The target is a YdhG-like domain-containing protein from Bacteroidota, with the sequence: MPTNLESFYIQQDEPLRSYFISLRDIILQHDKDITNAWKFNMPFFLYKGKMFCYIWTHKKRQQPFIGFSEGKRMEHPGLTFENRSRIKIMILDAGKELPVNTIKQVLDMAIELVKRDL

The starting design is an 89-residue minibinder: MKTKEEYKEKAEELEEKLEEIGERSKKSEKIDELLEKMPPEEAAVAVLILLDRGRIEVDEANVYLADLDPEFEGVEYWRKKFGLPPLEQ

Here is the predicted structure of the unmutated complex.
């Protein structure tokens, strides 16, 4: 049987399935110390064992997003709180190409915070 | 936290505290402060209540749980523990 993490990716309907798989690969390839794990019923990404972001589906928009655990410490035009208090999210559009350069910029910011806190 | 009845009692207490911290524009700054003053398992109940009341989203609820204790289980585990129905799909 597939793991819960594998099921998250496999059980999505297209176009979300391919989009999430590509997004996962972009995040994992960004730094060799990043791992993907199933925690709290969500696919979290960890840098050297410290959780720093996750991916999910925006309920109202039905679009993928990246959530950043330390969002309140981050400022970027691609990040918004919406109805959240601590987390900022980058809302994506599964019907468009991944904004790889923007994602890499924000991943760098998030990982820098993890490094400072280590 | 033991029972659905205790959950309901805590929900009423939390709603009163949330009114004290003001409107929605202020609640985000005060939720972290509120949760820090509680024992971790009590804070987990508060997270579930905030989620049930629509004050936070499920993804944020799980991040709050992770912050309270990296070894905690997610929202679905805690809901089952207190006899609450599974989350709507």
């Amino acid at each position: 049987m597939p793991t819960n993490l594998e099921s998250f990716y496999i059980q999505q309907d297209e176009p979300l399935r391919s989009y999430f798989i590509s997004l996962r690969d972009i995040i994992l390839q960004h730094d060799k110390d990043i791992t993907n794990a199933w925690k709290f019923n969500m696919p979290f990404f960890l840098y050297k064992g410290k959780m720093f972001c996750y991916i999910w589906t925006h309920k109202k928009r039905q679009q993928p997003f990246i959530g950043f655990s330390e969002g309140k410490r981050m400022e970027h035009p691609g990040l918004t709180f919406e109805n959240r208090s601590r987390i900022k999210i980058m809302i994506l559009d599964a019907g468009k190409e991944l904004p790889v350069n923007t994602i890499k910029q924000v991943l760098d910011m998030a990982i820098e915070l993890v490094k400072r806190d280590l | 936290m033991k029972t659905k009845e205790e959950y309901k009692e805590k929900a009423e207490e939390l709603e009163e505290k949330l009114e004290e911290i003001g409107e929605r524009s202020k609640k985000s700054e005060k939720i972290d402060e509120l949760l820090e003053k509680m024992p971790p398992e009590e804070a987990a109940v508060a997270v579930l209540i905030l989620l049930d009341r629509g004050r936070i989203e499920v993804d944020e609820a799980n991040v709050y749980l992770a912050d309270l204790d990296p070894e905690f289980e997610g929202v679905e585990y805690w809901r089952k523990k207190f006899g609450l129905p599974p989350l709507e799909q």

The site has two chemically different parts. On one side, target Phe40, Met42, Phe44, Met51 and Tyr54 form a largely hydrophobic surface. On the other, target loops present the positive side chains of Lys72, Arg84 and Arg86. The binder's fourth helix spans both, placing Val63 and Ala66 on the hydrophobic surface and turning Asp59, Glu60 and Asp67 toward the arginines. All structures and binding effects described here are computed, not measured, and may be mistaken.

The first mutant has aspartate in place of Glu57, leucine in place of Glu60 and methionine in place of Phe72. It scores far below the starting design, which remains the current lead. Binder Glu60 normally lies against target Arg84 and Ile87 and hydrogen bonds to the backbone of Ser85 and Arg86. Leucine cannot make those bonds, a plausible cause of the loss. However, the mutant has no reliable modelled placement, and the other edits may contribute.

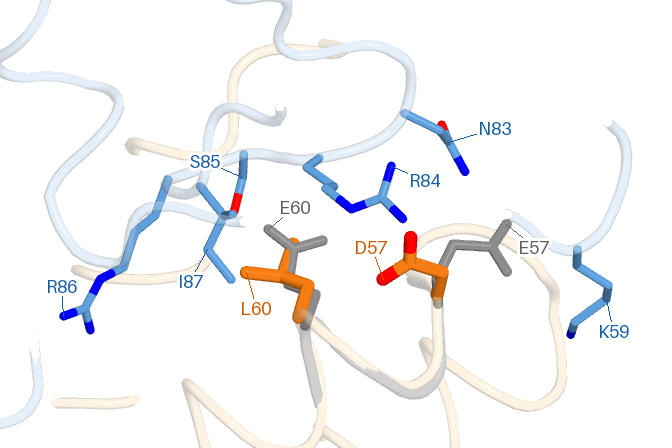
Leucine in place of Glu60 and aspartate in place of Glu57, overlaid on the earlier pose near target Asn83 to Ile87, with old side chains gray, new ones orange and target residues blue. These views use one predicted model apiece and draw its polar contacts as dashes; only those that persist from model to model count as bonds in the text.

The second mutant has leucine in place of Glu57 and phenylalanine in place of Ala66, and the predicted effect is positive. From a binder loop, Leu57 keeps the contact with target Arg84 and adds Asn83. On the fourth helix, Phe66 retains alanine's contacts with target Phe40 and Met51 and also reaches Lys39. Either edit could help by burying more nonpolar surface. Both are carried forward in the current lead.

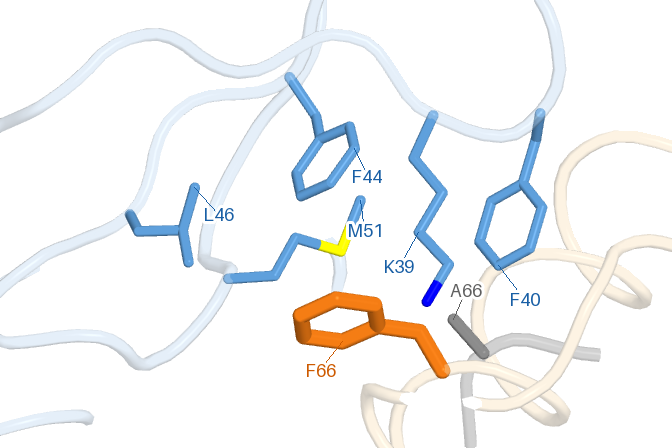
Phenylalanine in place of Ala66, among target Lys39, Phe40, Phe44, Leu46 and Met51.

Glutamate in place of Arg55, together with leucine in place of Glu60, is computed to be strongly unfavorable. Binder Arg55, in a loop, only grazes target Ser85, whereas Glu60 in the current lead bonds to the target backbone at Ser85, Arg86 and Ile87. No dependable complex emerges, and the missing glutamate at position 60 is the likelier reason.

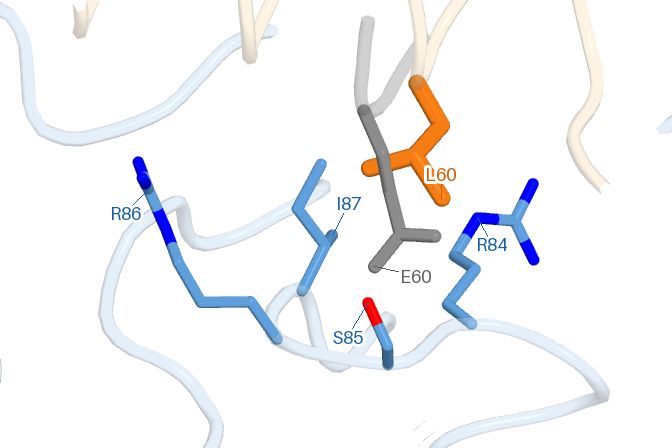
Leucine in place of Glu60, beside target Arg84, Ser85, Arg86 and Ile87.

With lysine in place of Glu60 and alanine in place of Pro70, the next mutant scores far below the current lead, and its position on the target is uncertain. Binder Pro70 bonds to target Lys39 through its backbone, which alanine could in principle also do. Lysine is the more drastic edit, replacing a hydrogen bond acceptor with a positive charge beside the target's arginines.

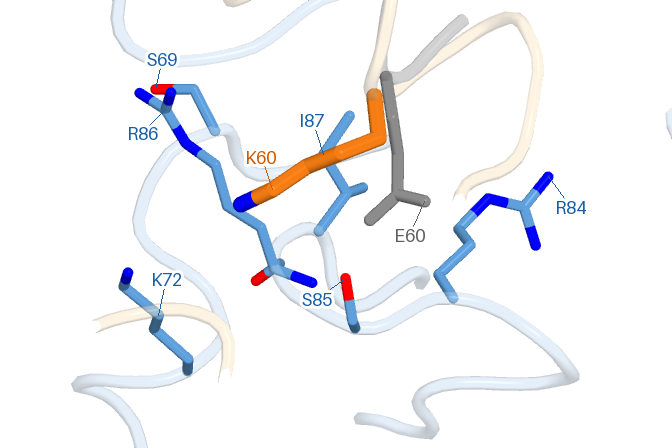
Lysine in place of Glu60, overlaid on the earlier pose near target Lys72 and Arg84 to Ile87.

Alanine in place of Asn62, combined with glutamate in place of Phe72, is predicted to be helpful. Binder Asn62 rests on target Phe40, while the smaller Ala62 meets Met42 instead. In the fifth helix, position 72 trades a backbone hydrogen bond to target Lys39 for packing against Phe40, which binder Leu65 now touches too. The helices may settle better around this ring, although neither edit can be credited alone. The mutant becomes the current lead, even though binder Glu60 keeps only target Ser85 as a backbone partner.

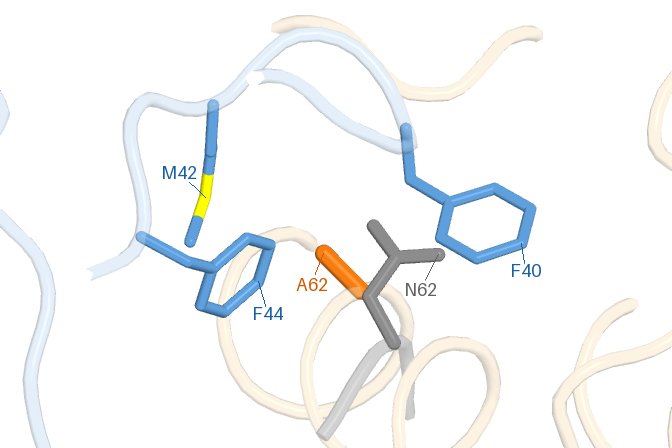
Alanine in place of Asn62, with target Phe40, Met42 and Phe44.

For tyrosine in place of Leu57 and arginine in place of Glu60, the predicted effect is strongly negative. Both original residues lie against target Arg84. A bulky ring could crowd that loop and an added positive charge could repel it, but the model offers no trustworthy arrangement in which to check either idea.

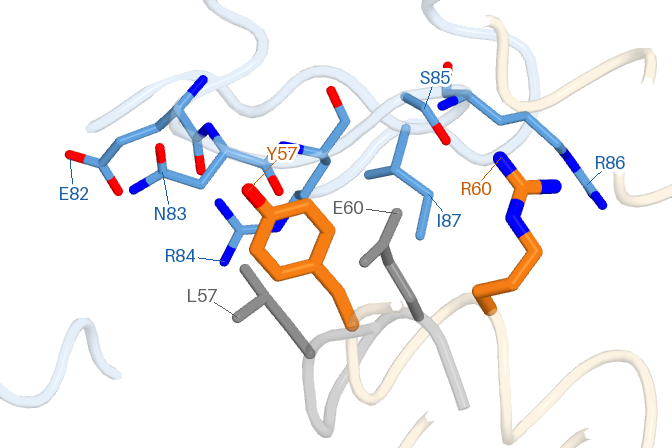
Arginine in place of Glu60 and tyrosine in place of Leu57, overlaid on the earlier pose along target Glu82 to Ile87.

Another mutant carries leucine in place of Ile31, glutamate in place of Asp32 and arginine in place of Asp67. The set is predicted to be harmless but brings no clear gain, so it is not kept. Binder position 31 has no stable target contact in either form, and Glu32 preserves the salt bridge to target Arg86. Binder Arg67 gives up aspartate's bridge to that arginine and puts a like charge near it, but pairs with target Glu70 and bonds to the backbone of Ser69. These new interactions may offset the cost.

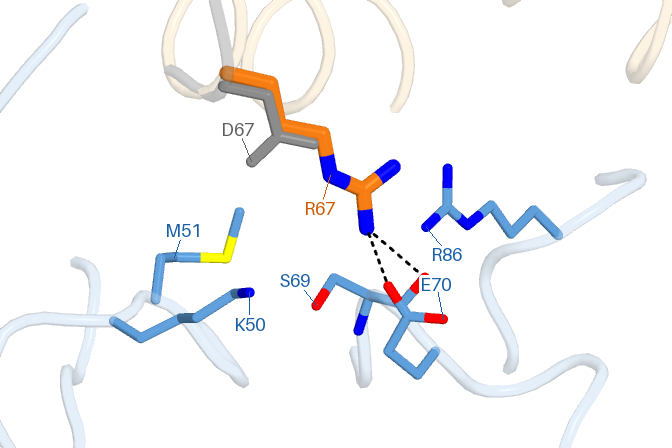
Arginine in place of Asp67, near target Lys50, Ser69, Glu70 and Arg86.

Arginine in place of Glu29, isoleucine in place of Leu65 and alanine in place of Asp67 are together computed to be unfavorable. Binder position 29 still only brushes target Lys72, and position 65 still meets target Phe40. Alanine, however, loses the salt bridge to target Arg86 and, unlike arginine, finds no substitute partner. This may explain the decline, along with packing lost elsewhere against target Phe40 and Leu46.

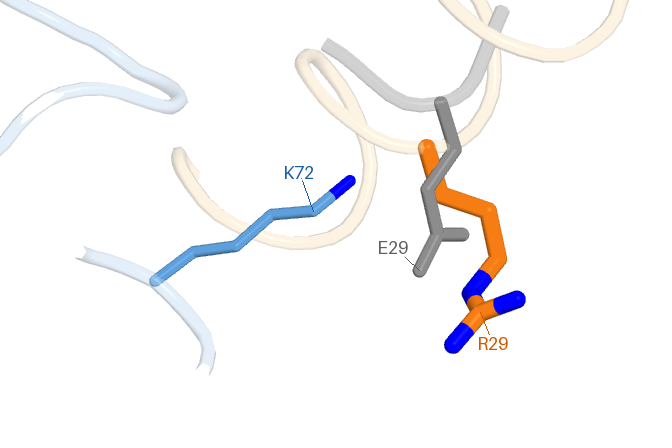
Arginine in place of Glu29, beside target Lys72.

A mutant with glutamate in place of Asp32, tryptophan in place of Glu60 and glutamate in place of Asp69 scores far below the current lead. The two binder aspartates form salt bridges with target Arg86 and Lys39, respectively, and their replacements conserve charge. Suspicion therefore falls on the large indole at position 60, although the complex is too uncertain to inspect.

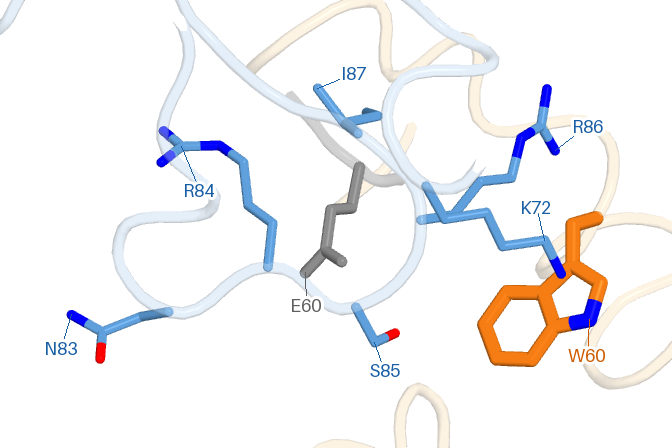
Tryptophan in place of Glu60, overlaid on the earlier pose near target Lys72 and Asn83 to Ile87.

The combination of arginine in place of Glu60, histidine in place of Phe66 and glutamine in place of Glu72 is predicted to be very harmful. In the current lead, binder Phe66 nestles among target Lys39, Phe44, Leu46 and Met51, a mostly nonpolar setting that should suit histidine less well. Binder Glu72 touches target Phe40, as glutamine might also do. With the charge at position 60 reversed too, and no credible bound structure, the causes cannot be separated.

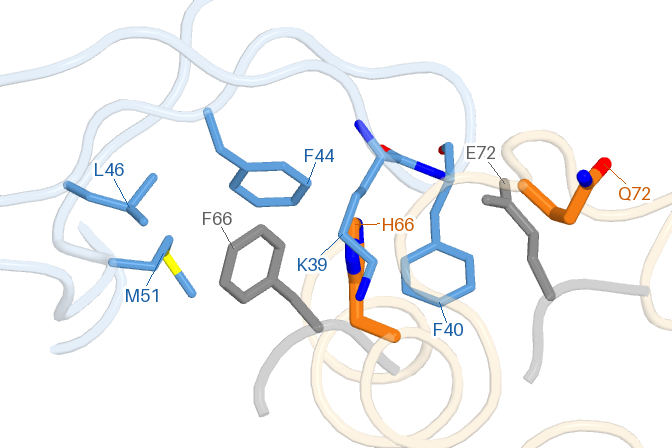
Histidine in place of Phe66 and glutamine in place of Glu72, overlaid on the earlier pose with target Lys39, Phe40, Phe44, Leu46 and Met51.

Leucine in place of Glu60 is next paired with phenylalanine in place of Leu87. The predicted effect is strongly negative, leaving the binding geometry unresolved. Binder Leu87, in the C-terminal tail, contacts target Phe40 and bonds through its backbone to Asn41, so a larger ring could disturb it. Yet leucine at position 60 has now fared poorly with different companions, which points to the shared edit.

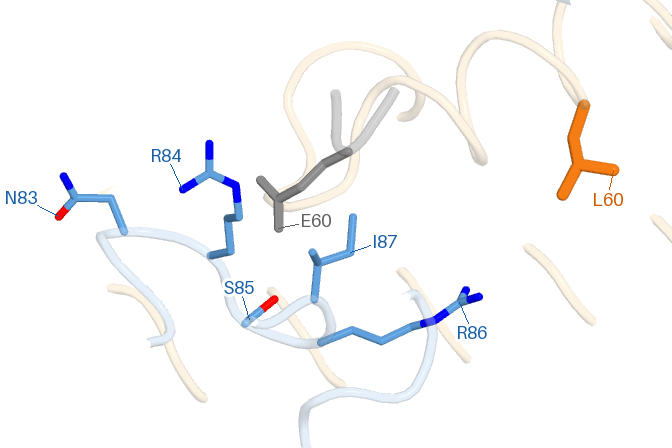
Leucine in place of Glu60, overlaid on the earlier pose beside target Asn83 to Ile87.

With glutamate in place of Asp32 and methionine in place of Glu60, the design scores far below the current lead and has no well-defined placement. Binder Glu32 is tolerated in an earlier mutant, where it keeps the bridge to target Arg86. Methionine approximates glutamate's length and flexibility but lacks its carboxylate. The inference is that filling the space by target Arg84 and Ile87 is insufficient without the charge or the backbone hydrogen bond.

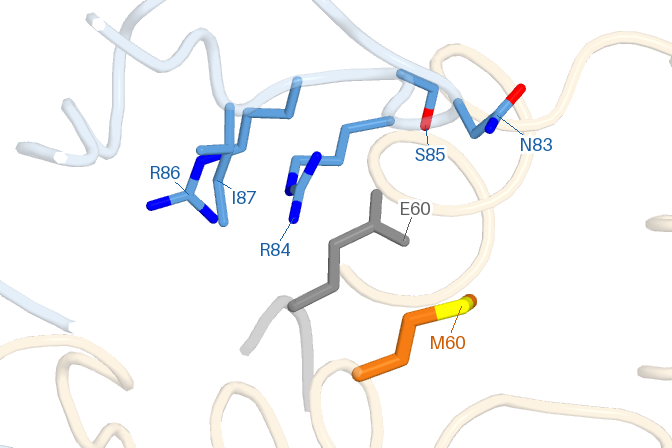
Methionine in place of Glu60, overlaid on the earlier pose beside target Asn83 to Ile87.

Leucine in place of Ser28 and isoleucine in place of Asp32, both in the second helix, are computed to be highly unfavorable as a pair. Binder Ser28 hydrogen bonds to target Lys72 and sits against Ser85 and Arg86, while binder Asp32 pairs with that arginine. The mutant cannot be positioned with confidence, perhaps because branched hydrocarbons leave these charged target groups without polar partners.

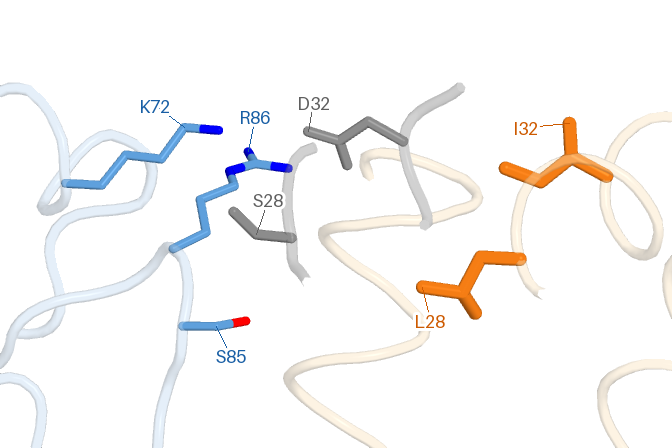
Leucine in place of Ser28 and isoleucine in place of Asp32, overlaid on the earlier pose with target Lys72, Ser85 and Arg86.

For phenylalanine in place of Tyr64 and glutamate in place of Pro70, the predicted effect is about neutral, and the current lead stays. Binder Phe64 leans more fully on target Arg86 than tyrosine does, and position 70 exchanges packing against target Phe40 for a backbone hydrogen bond to Lys39. Meanwhile, binder Ser28 loses its bond to target Lys72, and binder Asp69 its bridge to target Lys39. Gains and losses appear to cancel.

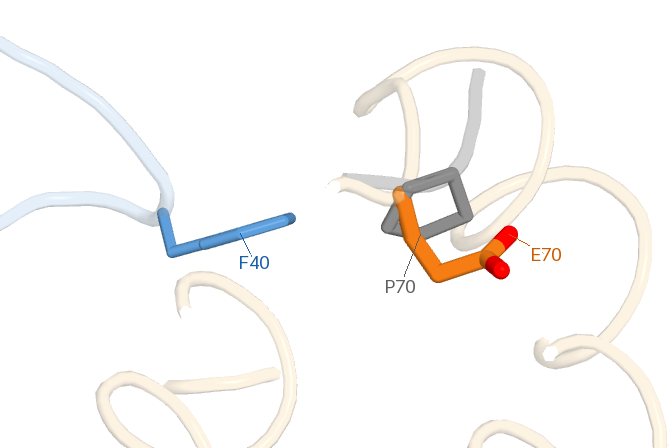
Glutamate in place of Pro70, near target Phe40.

Proline in place of Leu87, with arginine in place of Gln89, is predicted to be harmful. Proline gives up the tail's contacts with target Phe40 and Asn41. Binder Gln89 makes hydrogen bonds with target Trp56, Thr57 and Lys59, whereas arginine merely brings a like charge close to that lysine. The tail thus seems to be a working part of the interface.

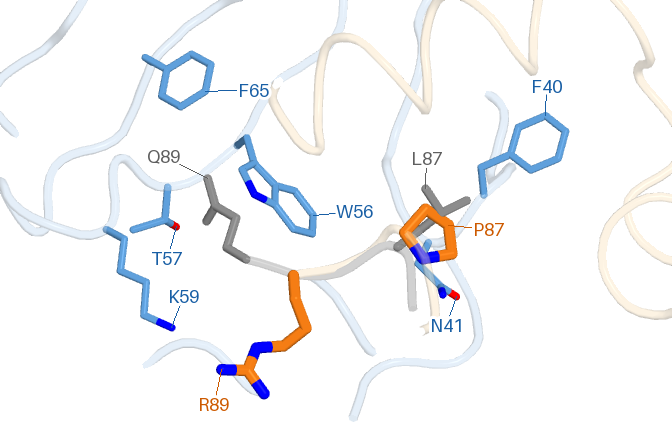
Arginine in place of Gln89 and proline in place of Leu87, with target Phe40, Asn41, Trp56, Thr57 and Lys59.

A mutant bearing tryptophan in place of Leu57 and histidine in place of Ala62 scores far below the current lead. Binder Leu57 fits against target Asn83 and Arg84, and binder Ala62 against target Met42. Both replacements are larger rings, so crowding is a reasonable guess, though there is no reliable structure to confirm it.

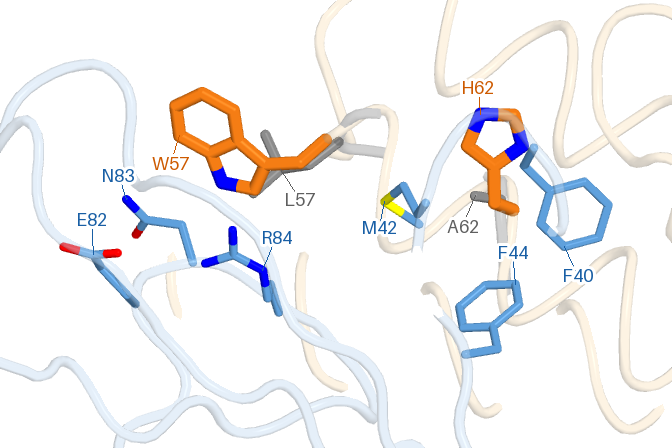
Tryptophan in place of Leu57 and histidine in place of Ala62, with target Phe40, Met42, Phe44, Asn83 and Arg84.

Glutamate in place of Asp59, together with tyrosine in place of Leu65, is computed to be strongly unfavorable, and no convincing complex results. Binder Asp59 links the two parts of the site, touching target Met42, hydrogen bonding to Tyr54 and forming a salt bridge with Arg84. An extra methylene could misplace the carboxylate despite conserving its charge. Alternatively, tyrosine may fit poorly where leucine meets target Phe40.

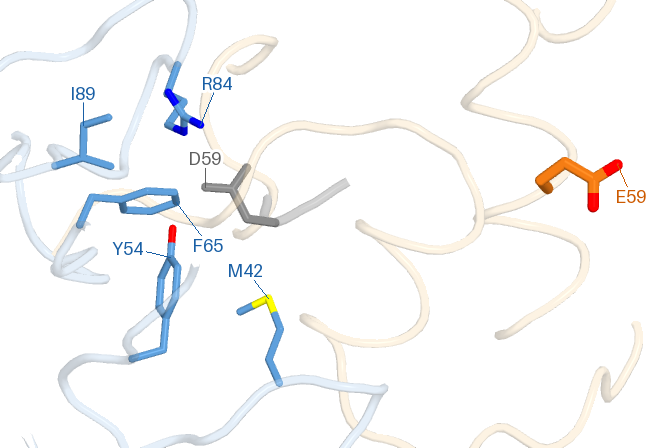
Glutamate in place of Asp59, overlaid on the earlier pose among target Met42, Tyr54, Phe65, Arg84 and Ile89.

With glutamate in place of Asp32, isoleucine in place of Pro70 and phenylalanine in place of Trp78, the next mutant scores above the current lead and replaces it. Binder Asp32 pairs with target Arg86 alone, while the longer Glu32 reaches Lys72 as well. Position 70 leaves target Phe40 and only skims Lys39, and position 78 has no persistent target contact before or after. The added salt bridge is an appealing explanation, but Glu32 also appears in a neutral mutant, and the other edits may act in ways the contacts do not show.

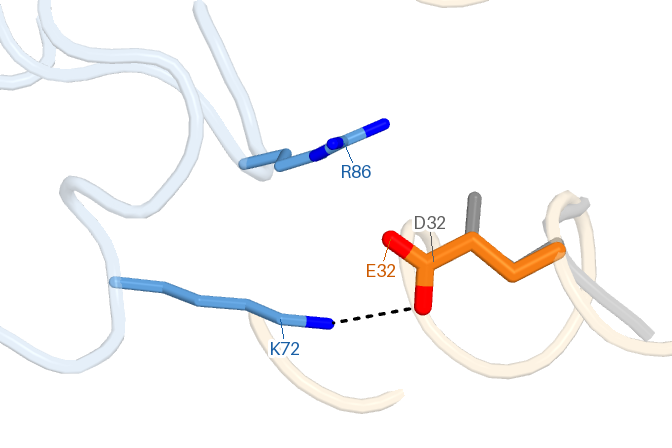
Glutamate in place of Asp32, with target Lys72 and Arg86.

This mutant is the best design overall, scoring far above the start with a confidently predicted interface. It accumulates Glu32, Leu57, Ala62, Phe66, Ile70, Glu72 and Phe78, giving the sequence: MKTKEEYKEKAEELEEKLEEIGERSKKSEKIEELLEKMPPEEAAVAVLILLDRGRILVDEAAVYLFDLDIEEEGVEYFRKKFGLPPLEQ

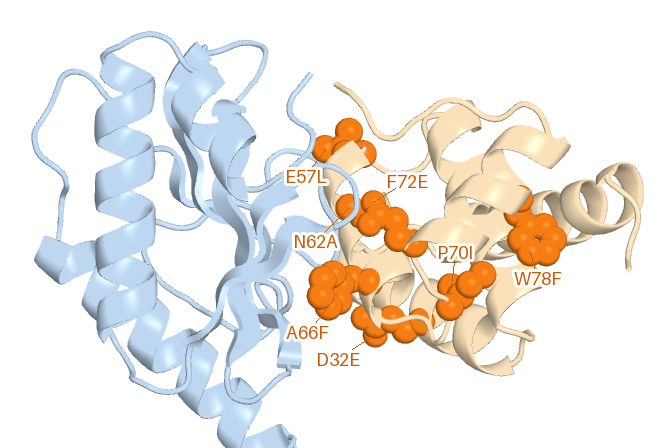
The whole final complex, with the target pale blue, the binder pale orange and side chains that differ from the start as orange spheres.

The predictions favor a binder that meets this target's basic loops with acidic and polar groups. Binder Glu60 has the strongest support: it bonds to the backbone of target Ser85, and every mutant lacking it scores far lower, although none changes it alone. Around it, the favored binder residues are Asp59 for target Tyr54 and Arg84, a small polar Ser28 and an acid at position 32 for target Lys72 and Arg86, and a side chain at position 67 that can form a salt bridge.

For packing, the predictions favor binder Val63 and an aromatic Phe66 around target Met51, a small residue at position 62, and leucine at position 57 against target Asn83 and Arg84. Binder Leu65, Glu72 and Leu87 cover target Phe40, while binder Gln89 holds the tail by target Trp56. They argue against hydrophobic or positive side chains at position 60 and, on the evidence of paired edits, against making positions 28 and 32 nonpolar, putting bulky rings at 57 and 62, enlarging 59 and 65, or stripping the tail of its contacts.